Q: The target is an HTH lysR-type domain-containing protein from Actinomycetes, with this sequence: MDVTLLSAFVRVSEIGSISEAAPVLGYSQPGLSQRIQSLERRLGCRLFERGPQGVQLTDTGAAVLPYARILLTVADELAATARRPVG

The starting design is a 66-residue minibinder: ERERERERERRRRRLRIFEVFLEMFEELKEEFEKEIEGGNKEDVKEAQKKFDEVEKFFKEIKKEAS

Backbone model:
């Protein structure tokens, strides 16, 4: 699983703007948008909709967000464990 | 009758979403198991325990969604 899809989703939901979130995550705007679209395709649902200030969560996106945060926490713990040298 | 069918369709969509998240979790767990071959055994056990708790959490939610 590419954890960058989860990071993209969570960060865009917090910032509310792909253009603002993209530099924070180190992606181009098209790169970030493609990651969001990839997650939406895998889930079979739209997570964001166009809003007056950029993007906002759909009802499904809001329901999914807690599970995405849990998976990202797990991925962060995995990365932390992988950095520790053998004993 | 038709309302029951629409409700069943909504449940199936939610179940598919939960199944996708469970698949994502299992992929992370497999990556973790590959990364720990040289890791500290106590840290590995603690991480494994957390993965098991999260897996149980997703399975309970999936069961309630069905």
């Amino acid at each position: 699983m590419d954890v960058t899809l989860l990071s993209a989703f969570v960060r865009v939901s917090e910032i509310g703007s792909i253009s603002e979130a993209a530099p924070v995550l180190g992606y181009s705007q098209p790169g970030l948008s493609q990651r969001i679209q990839s997650l939406e395709r895998r889930l079979g649902c739209r997570l964001f909709e166009r809003g007056p200030q950029g993007v906002q969560l759909t009802d499904t996106g809001a329901a999914v967000l807690p599970y995405a945060r849990i998976l990202l926490t797990v991925a962060d713990e995995l990365a932390a464990t992988a950095r520790r040298p053998v004993g | 009758e038709r309302e029951r069918e629409r409700e069943r369709e909504r449940r199936r969509r939610r179940l598919r979403i939960f199944e996708v998240f469970l698949e994502m979790f299992e992929e992370l767990k497999e990556e973790f198991e590959k990364e720990i071959e040289g890791g500290n055994k106590e840290d590995v056990k603690e991480a494994q325990k957390k993965f098991d708790e999260v897996e149980k959490f997703f399975k309970e939610i999936k069961k309630e969604a069905s």

How does it sit on the target?

A: It lays two helices across a mostly helical, largely hydrophobic surface. From the binder's first helix, I17, V20, F21 and M24 cover the region around the target's L43, V64 and L71, while F32 reaches L78 and T81. From the second, F51, V54, F57 and F58 line up along the target's Y67, I70, V74 and L78. Salt bridges form with the target's R42, E77 and R84.

All structures here come from modelling, and the effects on binding are predicted from them, not measured. Each round compares a mutation with the parent, the best design so far.

Q: The first round is N40D. What does it do?

A: N40 lies in the loop between the binder's helices and has no lasting contact with the target. The mutation comes out about level in the prediction, so the parent stays. Aspartate finds no steady partner either, which probably explains why the added charge matters so little.

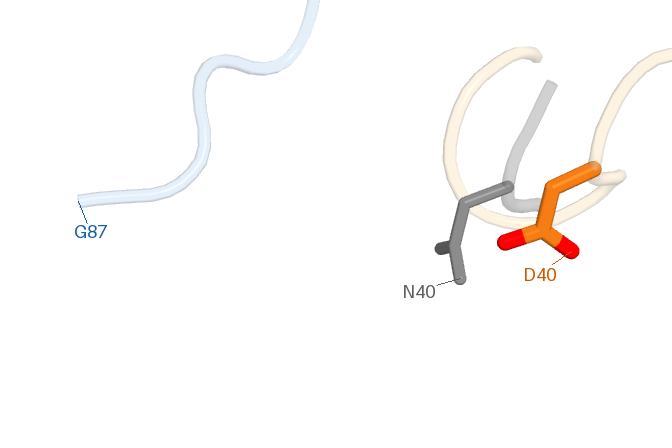
N40D is shown with the target's G87, with the old side chain in gray, the new one in orange and the target in blue. Each close-up shows one of several predicted models, with close polar atoms joined by dashes; the text goes by what most predictions agree on, which may be fewer bonds.

Q: What about F18L?

A: F18, on the first helix, rests against the target's Y67. Leucine comes out far ahead in the prediction, and this design becomes the parent. L18 still meets Y67, while elsewhere the binder's K50 stops packing against the target's E77. No new contact accounts for the gain, but a smaller, nonaromatic side chain may fit more comfortably beside the tyrosine ring.

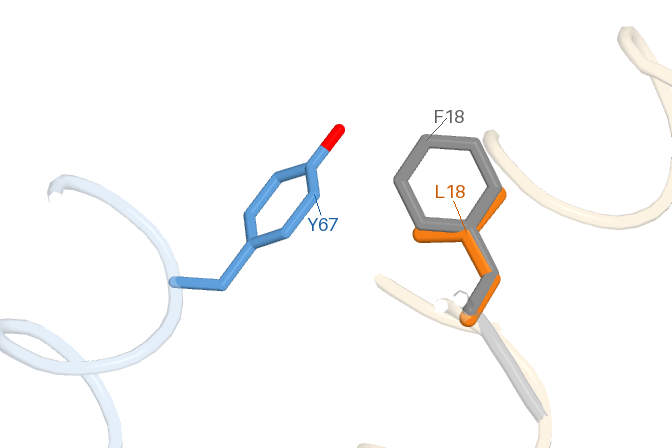
F18L is shown beside the target's Y67.

Q: How does E23T fare?

A: E23, also on the first helix, forms a salt bridge with the target's R42. In the prediction, threonine comes out behind, and it is dropped. T23 only grazes R42. Being short and uncharged, it presumably cannot replace the attraction between glutamate and arginine.

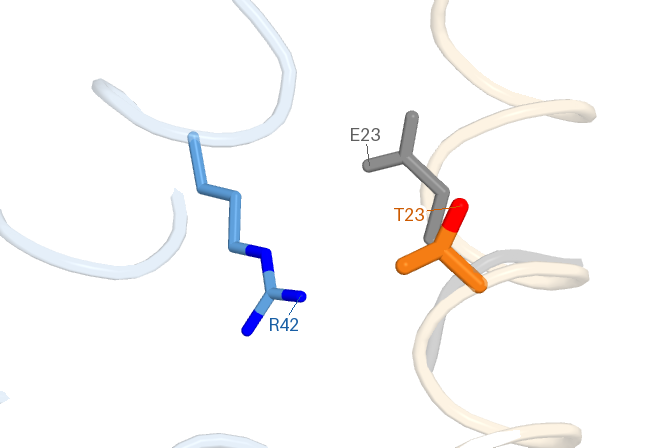
E23T appears with the target's R42.

Q: And F51W, on the second helix?

A: F51 lies against the target's V74 and L78. This mutation comes out behind the parent, so phenylalanine stays. Tryptophan touches the same residues, which leaves the loss unexplained by contacts alone. Its larger double ring may be harder to accommodate there.

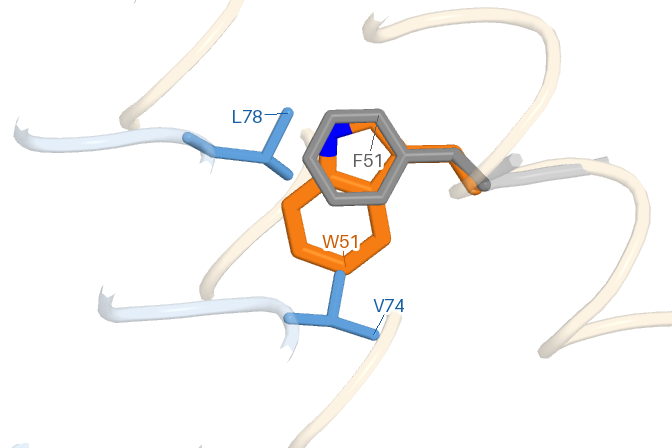
F51W is drawn with the target's V74 and L78.

Q: E46K reverses a charge. What happens?

A: E46 sits on the second helix without a steady partner on the target. The prediction puts the mutant roughly level with the parent, and it is not kept. The lysine brushes the target's E77, apparently too lightly for the opposite charges to count for much.

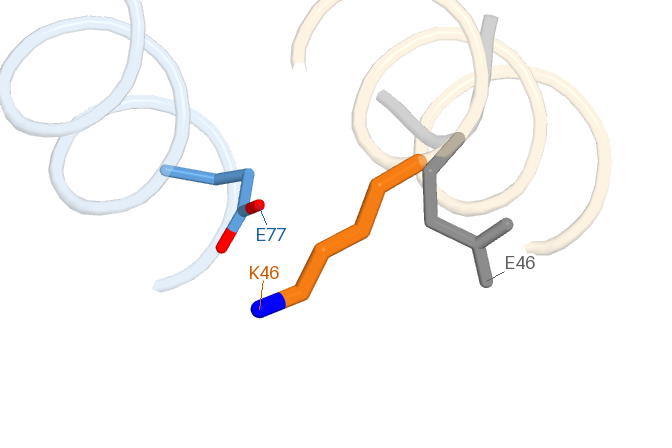
E46K is shown with the target's E77.

Q: What does N40D do with L18 in place?

A: In this parent, the loop residue N40 just skims the target's G87. The two designs again come out about even, and asparagine stays. D40 has no lasting contact with the target, suggesting that the passing touch contributes little.

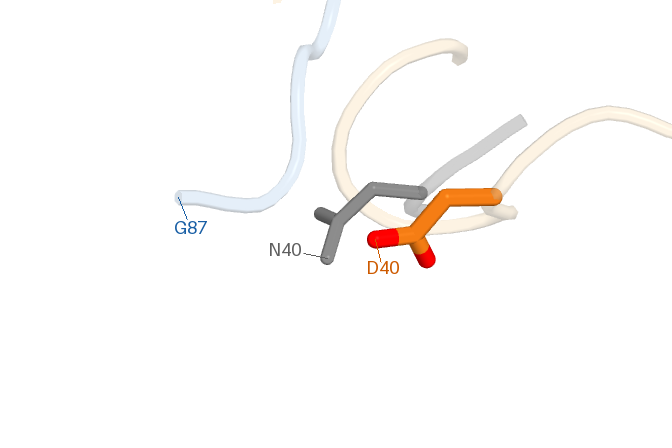
N40D appears with the target's G87.

Q: How about F32Y?

A: F32, on the first helix, leans on the target's L78 in this parent. Tyrosine comes out about level in the prediction and is not carried forward. It keeps the L78 contact, probably because it offers the same six-membered ring and there is room for its hydroxyl.

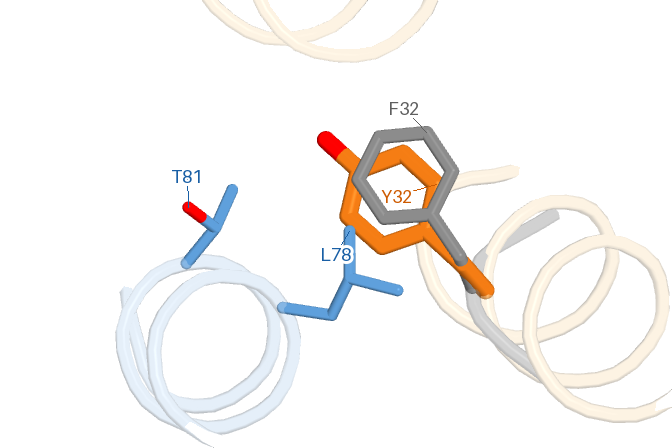
F32Y is drawn with the target's L78 and T81.

Q: What comes of I17T?

A: I17, on the first helix, nestles against the target's C45 and V64. Threonine comes out far behind in the prediction and is discarded. The mutant cannot be placed on the target with confidence, so its contacts are unknown. A plausible reading is that this nonpolar patch needs isoleucine's hydrophobic bulk, and that a smaller side chain bearing a hydroxyl covers it poorly.

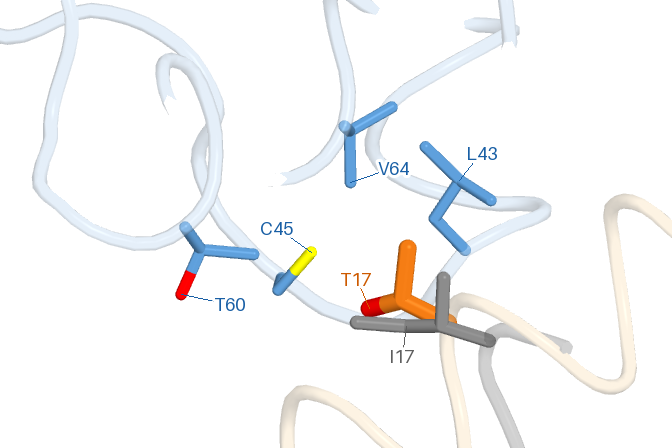
I17T is shown with the target's L43, C45, T60 and V64.

Q: What about G39S?

A: G39 is in the binder's loop and makes no steady contact with the target. The serine version comes out far ahead in the prediction, so the parent now carries both F18L and G39S.

S39 has no steady target contact either, but packing appears elsewhere: the binder's E31 meets the target's L78, E35 meets T81, and A47 meets E77. Serine allows fewer backbone conformations than glycine, so it may alter the turn and settle the neighbouring helix ends against the target.

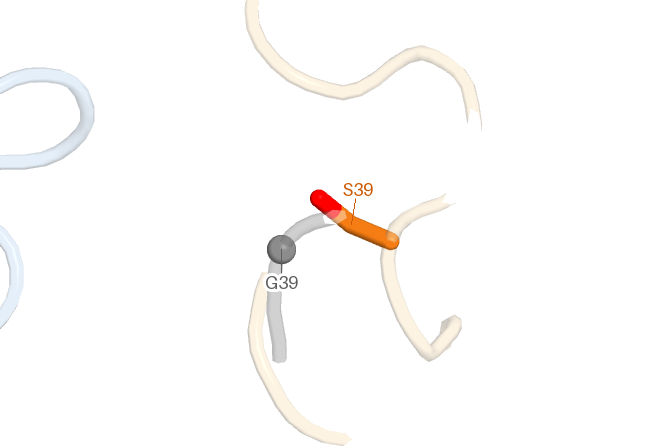
G39S is shown with no target residue near enough to draw.

Q: How does F32L compare with that parent?

A: Here the binder's F32 touches both L78 and T81 of the target. Leucine comes out far behind, and the parent is unchanged. L32 reaches L78 but not T81. The binder also loses the packing of F25 on the target's V74, E31 on L78 and E35 on T81.

There are gains, with the binder's I17 meeting L43, F51 meeting L78 and K50 forming a salt bridge to E77, but they do not make up the difference. The reach and flat face of the ring probably help seat this end of the helix.

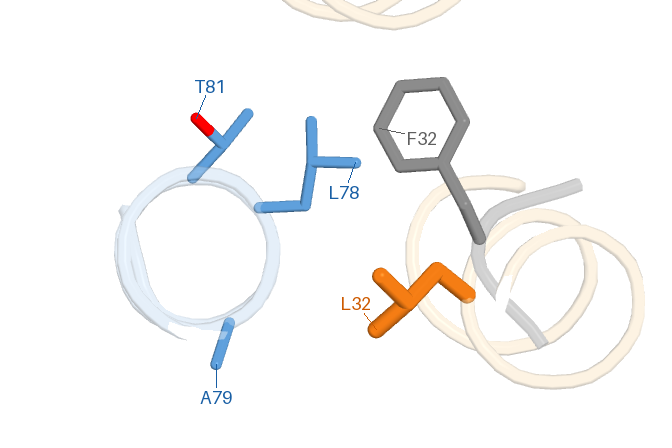
F32L appears with the target's L78, A79 and T81.

Q: And N40D, now that its neighbour is serine?

A: N40 has no regular contact with the target in this parent. Once more the prediction is about level, and the mutation is left out. D40 also stays free of the target, so the choice between amide and acid seems unimportant beside either glycine or serine.

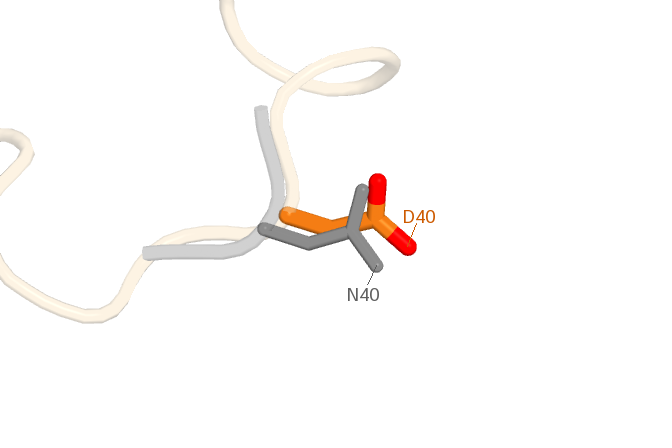
N40D is shown with no target residue within drawing range.

Q: What does G38R do in the same loop?

A: G38 has no steady partner on the target. Arginine comes out behind in the prediction, so glycine is retained. R38 gains no lasting contact, and the interface offers no direct explanation. The turn may need a backbone shape at this position that glycine adopts more easily.

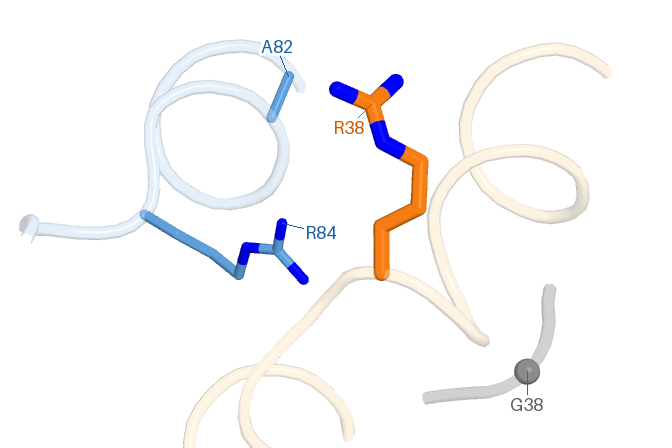
G38R is drawn with the target's A82 and R84, with the old binder overlaid on the new pose.

Q: What happens with L18Y?

A: The binder's L18 sits against the target's Y67. With tyrosine there, the design comes out far behind in the prediction, and leucine stays. Y18 hardly reaches Y67, and the binder's F58 loses the target's I70. Meanwhile the binder's R16 hydrogen-bonds to the backbone of the target's R42, and I17 picks up L43 and Y67.

This suggests that the binder shifts to make room for the ring. Since phenylalanine also trails leucine, the position seems to favor a compact aliphatic side chain.

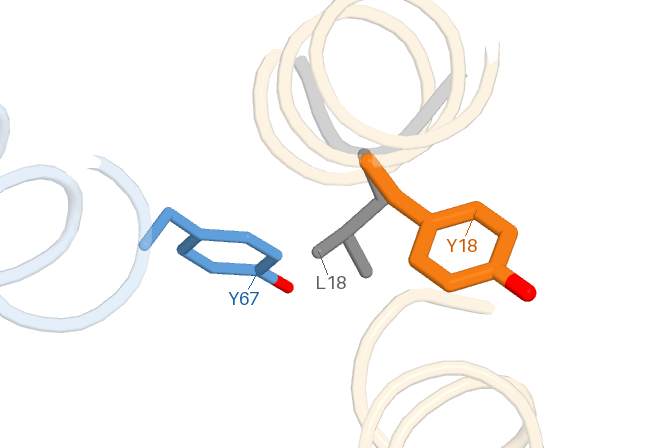
L18Y is shown beside the target's Y67.

Q: How does F51Y turn out?

A: In this parent, the binder's F51 rests on the target's V74. The prediction places tyrosine far behind, and it is not adopted. Y51 has no steady hold on the target, and the packing of the binder's E31, E35 and A47 that arrived with G39S disappears. The hydroxyl may be costly to bury in these nonpolar surroundings. Together with the tryptophan result, this points to a space suited to a plain phenyl ring.

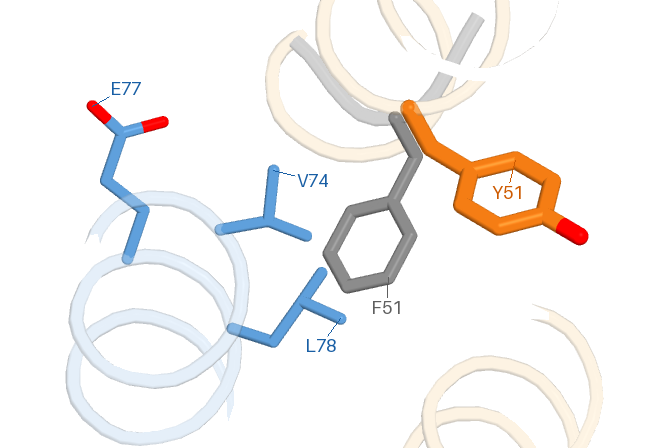
F51Y appears with the target's V74, E77 and L78.

Q: What about K50R?

A: K50, on the second helix, lies along the target's T73. Arginine comes out far behind in the prediction, so lysine remains. R50 forms a salt bridge with the target's E77, but the binder's F25, E31 and E35 lose their packing on V74, L78 and T81, respectively. Accommodating the broader charged group may shift the helices, costing more in packing than the salt bridge returns.

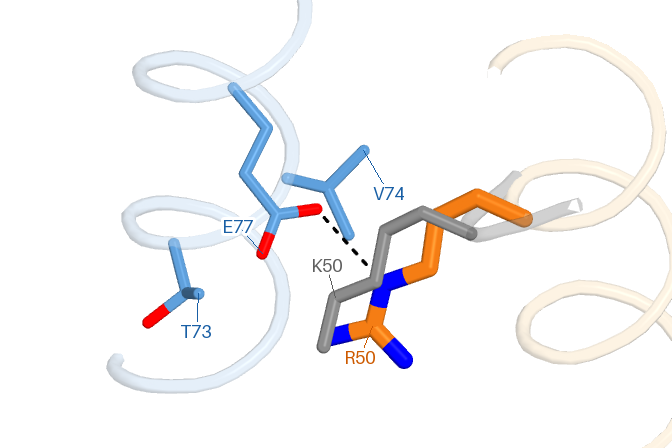
K50R is drawn with the target's T73, V74 and E77.

Q: And F32W?

A: The parent's F32 spans the target's L78 and T81. Tryptophan comes out far behind and is set aside. W32 keeps only L78, while the binder's E31 loses L78 and its E35 loses the target's T81 and A82. The larger ring probably props this end of the helix away. With leucine also far behind, and tyrosine level on an earlier parent, a single aromatic ring looks like the best fit.

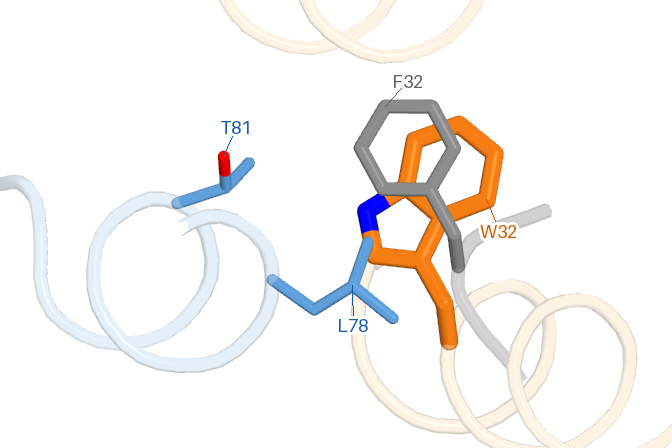
F32W is shown with the target's L78 and T81.

Q: Which design is best overall?

A: The one carrying F18L and G39S, which comes out far ahead of the start in the prediction and has a confidently modelled interface.

Its sequence is: ERERERERERRRRRLRILEVFLEMFEELKEEFEKEIEGSNKEDVKEAQKKFDEVEKFFKEIKKEAS

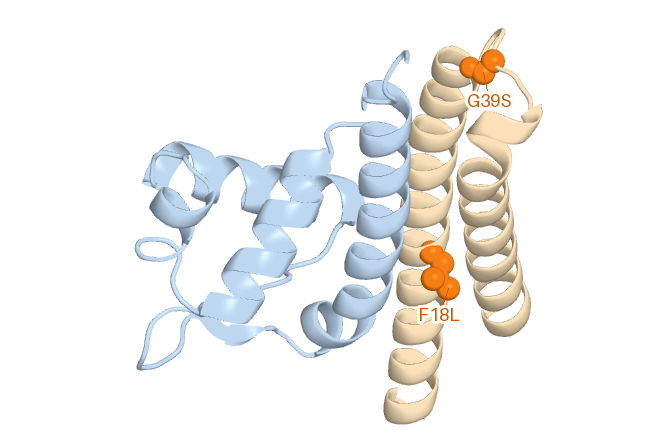
The whole final complex is shown with the target in pale blue, the binder in pale orange and the side chains that differ from the start as orange spheres.

Q: What does this target want from a binder?

A: The predictions favor a closely fitted hydrophobic face on two helices. That means isoleucine at binder position 17 against the target's C45 and V64, leucine at 18 beside Y67, a single aromatic ring at 32 by L78 and T81, and phenylalanine at 51 on V74. The binder's V20, F21, M24, F25, L28, V54, F57, F58 and I61 complete that face in the model, though no round tests them.

Among the charged positions, the predictions prefer glutamate to threonine at 23, near the target's R42, and lysine to arginine at 50. In the loop they favor glycine at 38 and serine at 39, apparently for how the turn positions the helices, while the charge changes tried at 40 and 46 make little difference.

For predicted binding, the things to avoid are a small polar residue at 17, aromatic rings at 18, leucine or tryptophan at 32, a larger or hydroxyl-bearing ring at 51, and a salt bridge gained at the expense of packing along the target's helix from V74 to T81.